# Antibody Fv edits against a Streptomyces carboxymuconolactone decarboxylase

The starting antibody Fv covered a charged surface on Streptomyces carboxymuconolactone decarboxylase, formed mainly by the N-terminal helix, the following loop and a second nearby patch. All structures and binding outcomes here were computed, and none came from an assay.

Target sequence: MDDNDWQRAARAVRAEVIGDDGGRTAPPGDPVPREYQDYLTAMAWGVWARGGPLSNRDRSLLVLAMTAANGRMDEFRIHLRASVNAGVTDDEVNELLYQITAYCGAPAGTAARSAIREVRAAREGA

Starting Fv: VH: QVQLQQSGPGLVKPSGTLSLTCAVSGASITSIVRWSWVRQSPGRGLEWIGGINYLLNTNYSPSLKSRVTMSVDQPKNQFSLHLTSVTAADTAVYYCARELGGLLYWGQGTLVTVSS VL: DIQLTQSPSSLSVSVGDRVTITCRASQAITNGLAWYQQKPGKAPKLLLYAASYLDSGVPSRFSGSGSGTDFTLTISSLQPEDFATYYCQHGLDRLFFGGGTKVEIK

Structure prediction before any mutation:
């Protein structure tokens, strides 16, 4: 597998699912090389680009569960907004809330519920 | 460099089966990619037909699904397209492609004409 | 299904002209959009992906932008080798193509 192929594929998948600029826009005078953002994109999205038995829908649900379990709620909200692009339905997110609560505890479940409410409210007001 | 070399007959009779093969060099057919087919005709432009990935999972265009099969021949390092019950509407240039992240890297193309 | 509508379907231009090609999605999508260049008798070649990233070896006179429903491909100063048909593409599981824009010499 050519490293350039994986970088392009990871960026393409990130664009299809998240829809952000991939961190391409850096603050003026940023001393950190853009190479870090390329590394991050390749690591995070290269696994999606594999395809295989886990669909993009499955992967989106897994990222939501893992971010909720680790308390990474900024990333949870990003992936929750993006989940519709991966084919996740509101009913599936509602069911995921129960899974998070059962296996990660009520605080994680409460945080996820609050984030779901917030993201859906913003979507409806748009 | 990965190269795709297409082969197969350029003329198919109506109601027959269109069969094309794409030989892969510079990479293994077991690479973590999707091996895809796209066709191009004046009436429909570019149309994705489907693909088969490294785990042999297939995904086909819904409009063609009932007539399409795809396969991999690992010993020969090649993959194939079969389209059954062809009509004149299936006349097109057929491309195989290496697909990664939805991005296509195309073979040379094969004009297939459906005619008596 | 997503439909991608390109405009114009063709245009006649001169070397040195600024060329803008539009791709419009039938419903809002992300910036997950690729552009391909196809010369007569040849297969399409990847030009841009993720709306604005140039593929390796693509000249900097090519640029892309857009998100949601409206996307553009721009050639800042057309060169003789740029006369071709350009296609946009979206999707991961299923792939969708625009109808093409033919750029031809005036």
């Amino acid at each position: 597998m050519d490293d350039n192929d994986w970088q392009r594929a990871a960026r393409a998948v990130r664009a299809e699912v998240i829809g952000d600029d991939g961190g391409r826009t850096a603050p003026p005078g940023d001393p950190v090389p853009r190479e870090y953002q390329d590394y991050l994109t390749a690591m995070a999205w290269g696994v999606w680009a594999r395809g295989g038995p886990l669909s993009n829908r499955d992967r989106s649900l897994l990222v939501l569960a893992m971010t909720a379990a680790n308390g990474r709620m900024d990333e949870f909200r990003i992936h929750l907004r993006a989940s519709v692009n991966a084919g996740v339905t509101d009913d599936e997110v509602n069911e995921l809330l129960y899974q998070i609560t059962a296996y990660c505890g009520a605080p994680a479940g409460t945080a996820a519920r609050s984030a779901i409410r917030e993201v859906r409210a913003a979507r409806e007001g748009a | 460099q990965v190269q795709l070399q297409q082969s197969g007959p350029g003329l198919v009779k109506p109601s027959g089966t269109l069969s094309l093969t794409c030989a892969v060099s510079g990479a293994s057919i077991t690479s973590i990619v999707r091996w895809s087919w796209v066709r191009q005709s004046p009436g429909r432009g570019l149309e994705w037909i489907g693909g088969i990935n490294y785990l042999l999972n297939t995904n086909y265009s819904p409009s063609l699904k009932s007539r399409v099969t795809m396969s991999v021949d690992q010993p020969k390092n090649q993959f194939s397209l079969h389209l059954t019950s062809v009509t004149a509407a299936d006349t097109a240039v057929y491309y195989c492609a290496r697909e990664l992240g939805g991005l296509l890297y195309w073979g040379q193309g094969t004009l297939v004409t459906v005619s008596s | 299904d997503i439909q991608l509508t390109q405009s114009p379907s063709s245009l006649s231009v001169s070397v040195g002209d600024r060329v803008t090609i539009t791709c419009r999605a039938s419903q809002a999508i992300t910036n997950g959009l690729a552009w391909y260049q196809q010369k007569p008798g040849k297969a399409p070649k990847l030009l841009l992906y993720a709306a604005s990233y140039l593929d390796s070896g693509v000249p900097s006179r090519f640029s892309g932008s857009g998100s949601g429903t409206d996307f553009t491909l721009t050639i800042s100063s057309l060169q003789p080798e740029d006369f071709a048909t350009y296609y946009c593409q979206h999707g991961l599981d299923r792939l969708f193509f625009g109808g093409g824009t033919k750029v031809e010499i005036k």

Numbering is sequential along each chain rather than following an antibody scheme. Binder residues are labelled heavy-chain or light-chain, and unlabelled residues belong to the target. Each design was compared with the parent sequence, the best one up to that point.

## Heavy-chain L103I + light-chain Y53T

With heavy-chain L103I + light-chain Y53T, binding was expected to decrease. Heavy-chain Ile103 kept the leucine's contact with Ala12 but lost Arg8. Light-chain Thr53, in CDR-L2, hydrogen-bonded to Arg24 but gave up the tyrosine's Arg11 packing and Asp21 backbone bond. Light-chain Tyr49 also lost its bond to Arg11. Poorer coverage of these arginines may explain the decline.

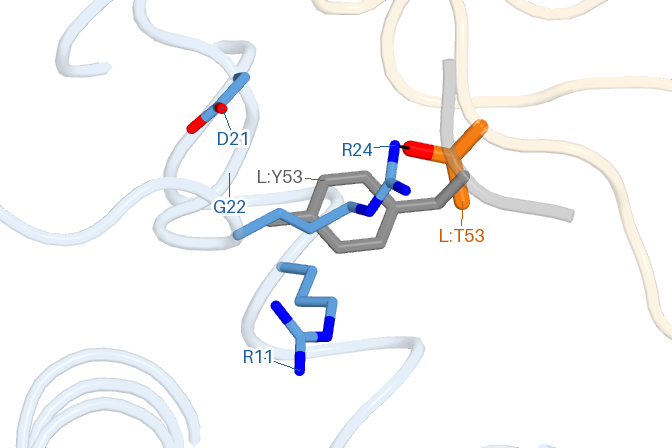
Light-chain Y53T is shown with target Arg11, Asp21 and Arg24, with the old side chain gray, the new one orange and target residues blue. The close-ups each come from a single predicted structure, whose polar contacts are dashed; the text follows the consensus of the predictions, so the two can differ.

## Heavy-chain L100R + light-chain Y53R

Predicted binding stayed about level given heavy-chain L100R + light-chain Y53R. Heavy-chain Leu100, in CDR-H3, had rested against Asp5 and Ala9. Its replacement formed a salt bridge with Asp5 but approached the like-charged Arg8. The pose shifted, heavy-chain Arg98 lost its own Asp5 bridge, and light-chain Arg53 packed only against Asp21. Gains and losses apparently balanced, and the parent sequence stayed.

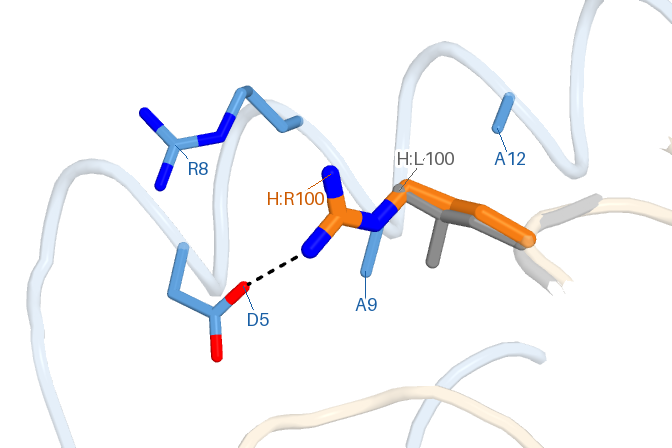
Heavy-chain L100R is shown with target Asp5, Arg8, Ala9 and Ala12, the old binder overlaid on the new pose.

## Light-chain D55Y + D93E

The light-chain D55Y + D93E design was predicted to bind more tightly, and it became the parent sequence. Light-chain Tyr55 replaced a salt bridge to Arg8 with packing, which an aromatic ring can provide against arginine. In CDR-L3, light-chain Asp93 had only grazed Asn56, whereas the longer glutamate lay against it and bonded to its backbone. Either edit could have supplied the gain.

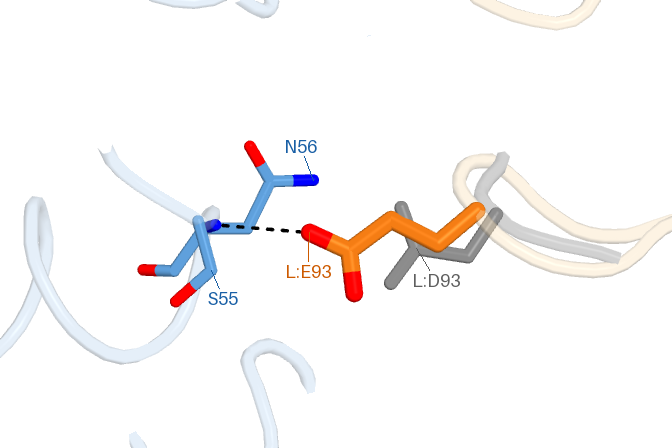
Light-chain D93E is shown with target Ser55 and Asn56.

## Light-chain Y53P

When light-chain Y53P was introduced, predicted affinity fell sharply. The tyrosine had contacted both Arg11 and Arg24, but proline reached only Arg24. Light-chain Tyr49 lost its Arg11 bond, and light-chain Glu93 its Asn56 packing. Since the earlier arginine design tolerated losing Arg11 packing, proline's backbone constraint probably added to the cost.

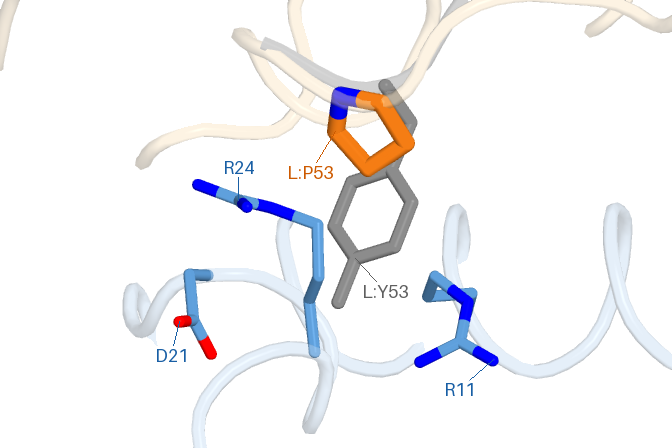
Light-chain Y53P is shown with target Arg11, Asp21 and Arg24.

## Heavy-chain Y54H + light-chain Y55D

Heavy-chain Y54H + light-chain Y55D shifted modelled binding unfavorably. In CDR-H2, histidine only brushed Arg50 and Gly52, much like the tyrosine. Light-chain Asp55 restored the Arg8 salt bridge in place of ring packing, while heavy-chain Ile32 and Leu100 lost contact with Trp6. The bridge apparently did not compensate, although neither edit was isolated.

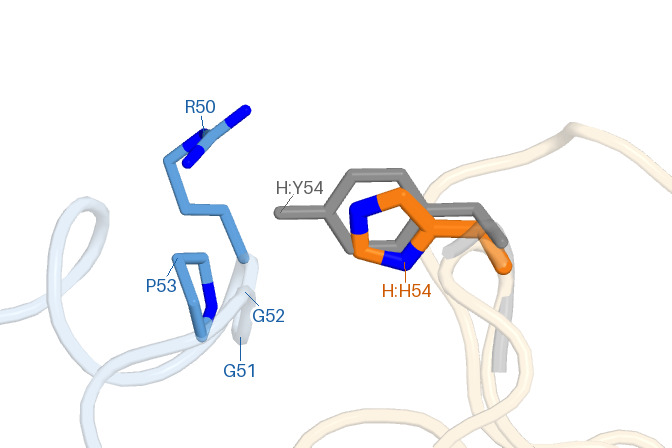
Heavy-chain Y54H is shown with target Arg50, Gly51, Gly52 and Pro53.

## Light-chain T30G + G32L

Light-chain T30G + G32L was predicted to be strongly affinity-lowering, and no reliable pose emerged. In CDR-L1, light-chain Thr30 had bonded to the Ala15 and Glu16 backbones and contacted Gly19 and Asn85. Light-chain Gly32 had skimmed Ala15 and Glu16. Removing the threonine hydroxyl, crowding the helix, or both could account for this.

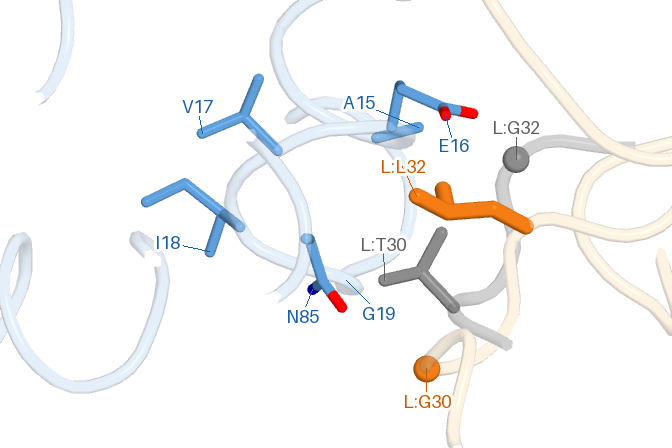
Light-chain T30G + G32L is shown with target Ala15, Glu16, Gly19 and Asn85.

## Heavy-chain L100D + G101K

With heavy-chain L100D + G101K, binding was expected to decrease greatly, and the complex could not be modelled confidently. Heavy-chain Leu100 had lain against Asp5, Trp6 and Ala9, and heavy-chain Gly101 near Ala9, Ala12 and Val13. Aspartate may have repelled Asp5, while lysine may have lacked room against this nonpolar face.

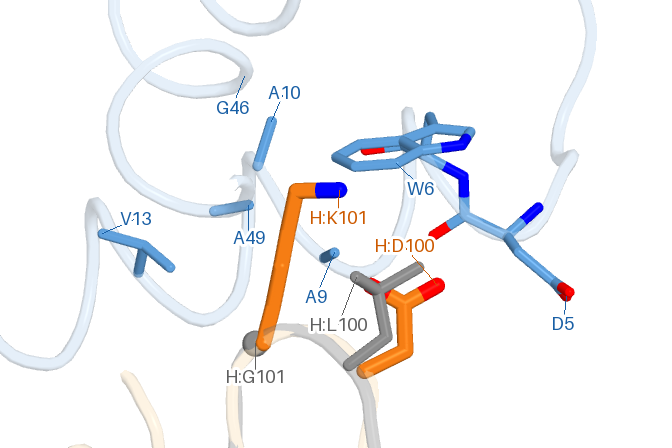
Heavy-chain L100D + G101K is overlaid on the earlier pose with target Asp5, Trp6, Ala9 and Val13.

## Light-chain Y49F

Predicted binding dropped given light-chain Y49F. At this framework position, phenylalanine preserved the packing against Arg8 and Arg11 but lost the hydrogen bond to Arg11. Light-chain Glu93 also stopped packing against Asn56. Because the edit removed only a hydroxyl, that group probably mattered.

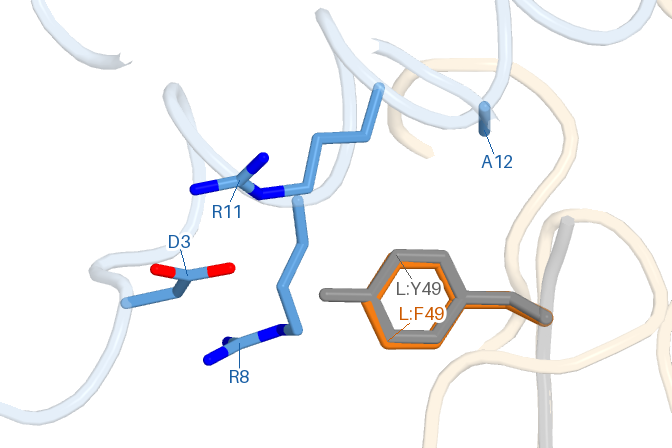
Light-chain Y49F is shown with target Arg8, Arg11 and Ala12.

## Light-chain L92T

Light-chain L92T alone was predicted to bind more tightly and was carried into the parent sequence. Threonine kept the leucine's contacts with Val13 and Glu16 and added a hydrogen bond to Asn56, suggesting that a small hydroxyl-bearing residue suited this partly polar site. Heavy-chain Asn53, Tyr54 and Asn57 gained contacts at Arg50 or Gly52, though light-chain His90 lost its Glu16 bond and heavy-chain Leu55 its Pro53 packing.

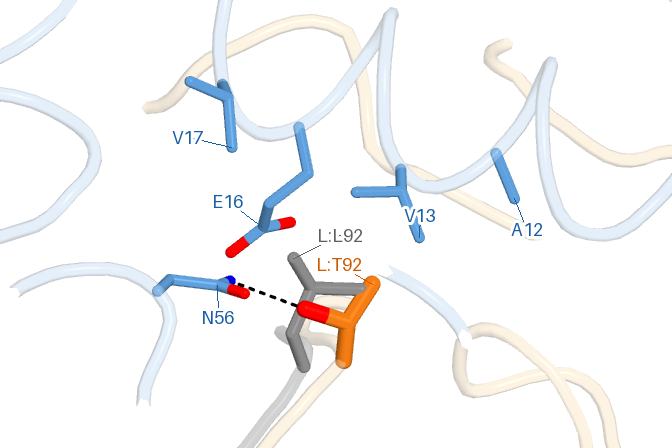
Light-chain L92T is shown with target Val13, Glu16 and Asn56.

## Heavy-chain Y54T + light-chain Y53F

When heavy-chain Y54T + light-chain Y53F was introduced, predicted affinity fell steeply. Heavy-chain Tyr54 had packed against and hydrogen-bonded to Arg50, but the shorter threonine made no lasting contact. Light-chain Phe53 still covered Arg11 and Arg24, without the tyrosine's bond to the Arg24 backbone. Losses at either site may have contributed.

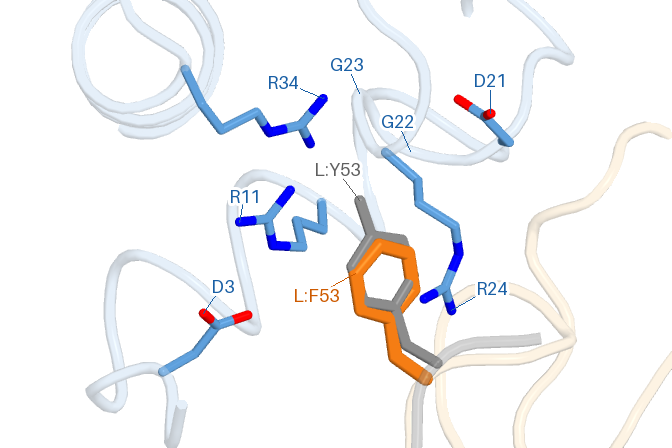
Light-chain Y53F is shown with target Arg11, Asp21 and Arg24.

## Heavy-chain L55G + light-chain Y49S

Heavy-chain L55G + light-chain Y49S shifted modelled binding very unfavorably, leaving no dependable pose. Heavy-chain Leu55 had been marginal at Gly52 and Pro53, whereas light-chain Tyr49 had engaged Arg8 and Arg11. Serine was probably too short to substitute, though glycine could also have loosened CDR-H2.

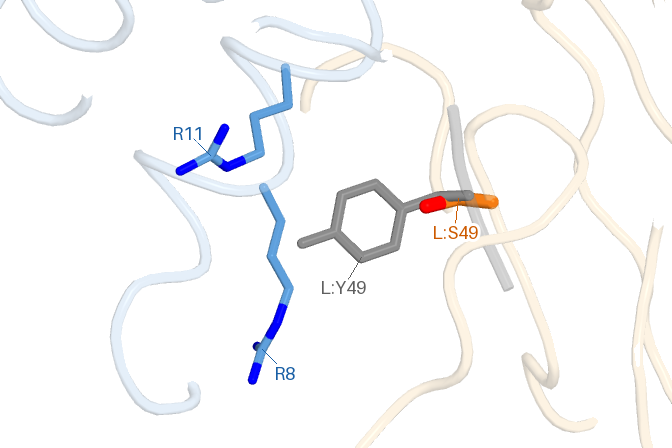
Light-chain Y49S is shown with target Arg8 and Arg11.

## Light-chain Y49W

Light-chain Y49W was predicted to be severely affinity-lowering. Tryptophan still lay against Arg8 and Arg11, but the Arg11 hydrogen bond disappeared, as did light-chain Tyr53's packing on that residue. The larger ring may have disturbed its neighbor, making it costlier than phenylalanine.

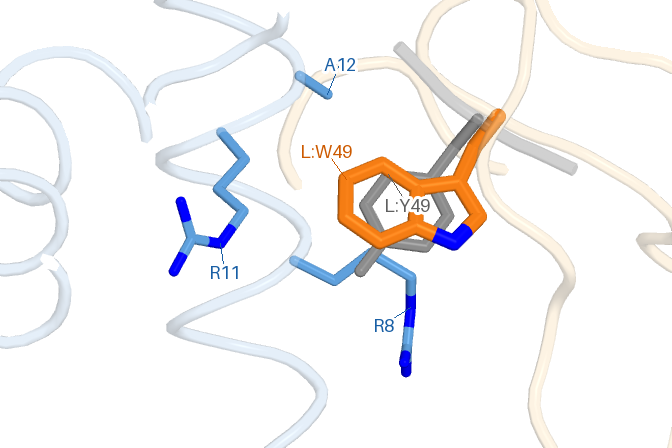
Light-chain Y49W is shown with target Arg8, Arg11 and Ala12.

## Light-chain N31S + G32R

With light-chain N31S + G32R, binding was expected to decrease greatly, and placement of the Fv became uncertain. Light-chain Asn31 had bonded to the backbones of Ala15, Gly19 and Asp20. Serine may have fallen short of that loop, while arginine added bulk where light-chain Gly32 had skimmed the helix.

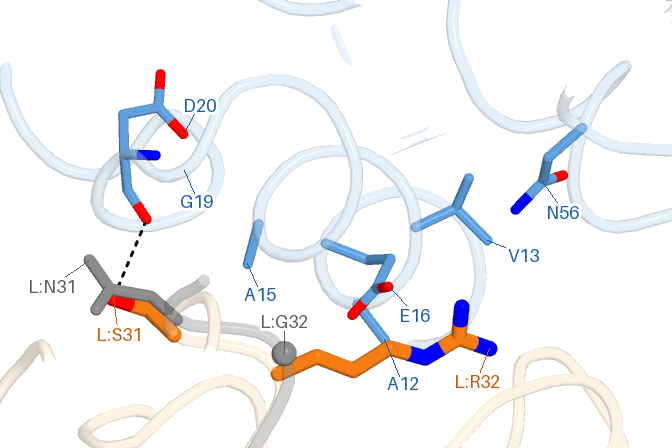
Light-chain N31S + G32R is shown with target Ala15, Glu16, Gly19 and Asp20.

## Light-chain G32R

Predicted binding dropped sharply given light-chain G32R alone, again without a reliable pose. This edit was therefore sufficient for a large loss. The glycine's slight contacts with Ala12, Ala15 and Glu16 probably reflected a close fit with little room for a long side chain.

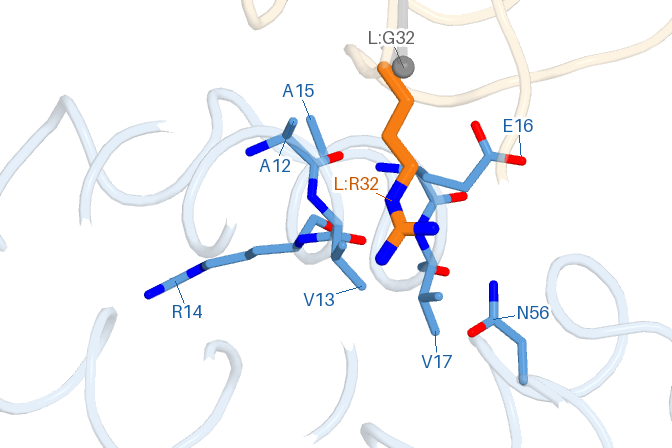
Light-chain G32R is overlaid on the earlier pose with target Ala12, Ala15 and Glu16.

## Light-chain Y49E

The light-chain Y49E design was predicted to bind far less tightly, and no convincing complex was obtained. Glutamate could in principle pair with Arg8 or Arg11, but charge apparently could not replace the tyrosine's ring packing and hydrogen bond.

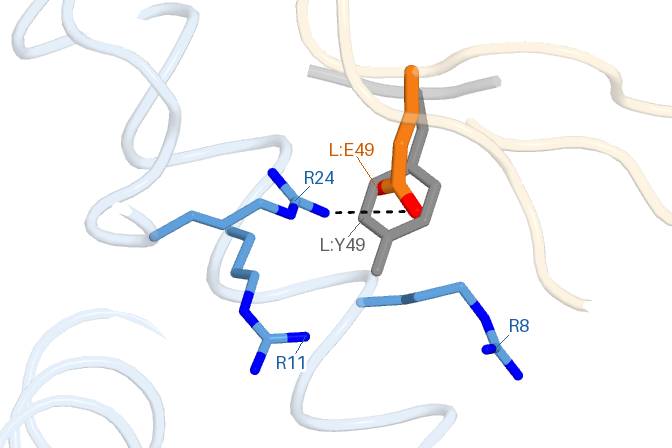
Light-chain Y49E is shown with target Arg8, Arg11 and Arg24.

## Heavy-chain N57Q + light-chain G32F

When heavy-chain N57Q + light-chain G32F was introduced, predicted affinity fell substantially. Light-chain Phe32 pressed against Ala12 and Glu16, which glycine had only grazed. Heavy-chain Gln57 contacted Pro53 instead of Gly52, and heavy-chain Asn53 and Tyr54 lost their bonds to Gly52 and Arg50. Either the added bulk or the longer amide may have displaced CDR-H2.

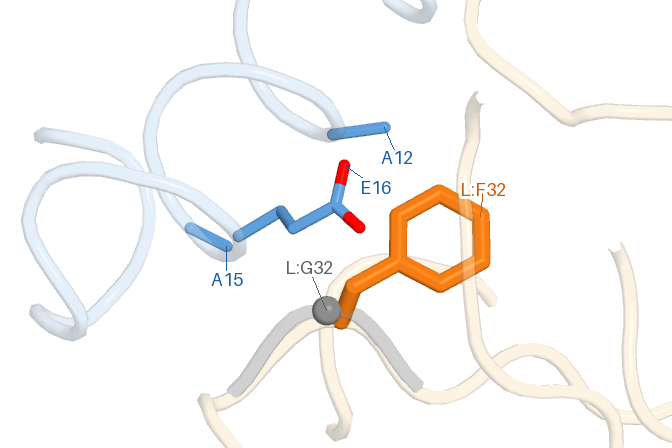
Light-chain G32F is shown with target Ala12, Ala15 and Glu16.

## Light-chain Y53W + H90R

Light-chain Y53W + H90R shifted modelled binding favorably and was retained. Light-chain Trp53 preserved packing against Arg11 and Arg24, bonding to the backbone of Asp21 rather than Arg24. Light-chain Arg90 lay against Glu16, as histidine had. A broader ring or better charge complementarity may have helped, but the similar contacts did not clearly explain the gain.

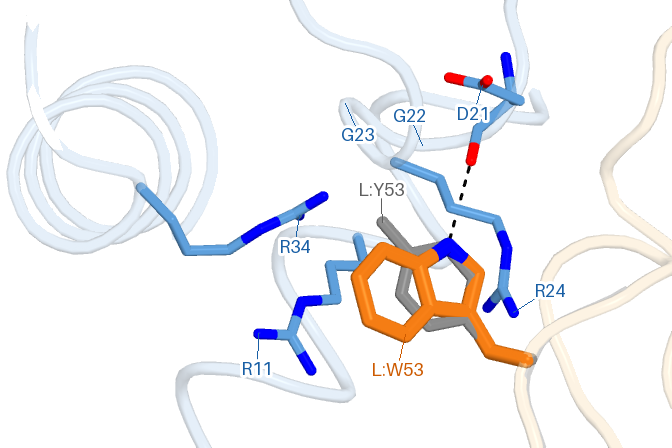
Light-chain Y53W is shown with target Arg11, Asp21 and Arg24.

## Final design

The best design carried light-chain Y53W + D55Y + H90R + L92T + D93E with an unchanged heavy chain. It was predicted to bind far better than the starting Fv, through a confidently modelled interface.

Final Fv: VH: QVQLQQSGPGLVKPSGTLSLTCAVSGASITSIVRWSWVRQSPGRGLEWIGGINYLLNTNYSPSLKSRVTMSVDQPKNQFSLHLTSVTAADTAVYYCARELGGLLYWGQGTLVTVSS VL: DIQLTQSPSSLSVSVGDRVTITCRASQAITNGLAWYQQKPGKAPKLLLYAASWLYSGVPSRFSGSGSGTDFTLTISSLQPEDFATYYCQRGTERLFFGGGTKVEIK

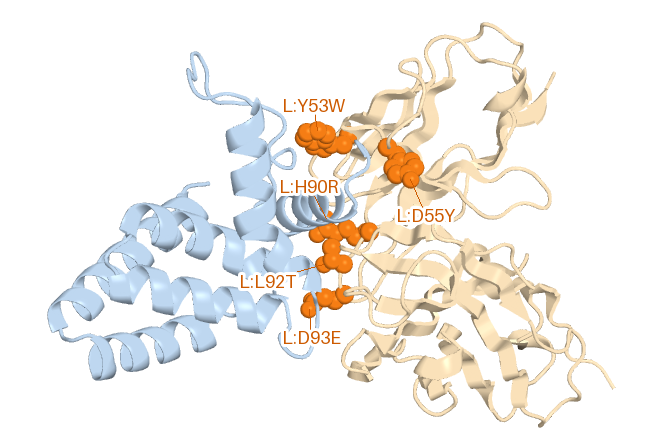
The final complex is shown with the target pale blue, the binder pale orange and side chains differing from the start as orange spheres.

## What the predictions favored

The predictions favored aromatic coverage of Arg8, Arg11 and Arg24. Light-chain Tyr49 outperformed every replacement, apparently needing both ring and hydroxyl, and the best design placed light-chain Trp53 and Tyr55 alongside it. Around Glu16 and Asn56, they favored polar groups: light-chain Thr92, the only gain isolated, together with light-chain Thr30, Arg90 and Glu93.

Heavy-chain Leu100 and Leu103 supplied nonpolar packing along the helix, heavy-chain Arg98 paired with Asp5, and heavy-chain Tyr54 engaged Arg50. The predictions argued against bulk at light-chain Gly32, proline at light-chain position 53, and exchanging light-chain Tyr49 for an acid. Less certainly, since these edits came in pairs, they disfavored shortening light-chain Thr30 or heavy-chain Tyr54, and placing aspartate and lysine at heavy-chain positions 100 and 101.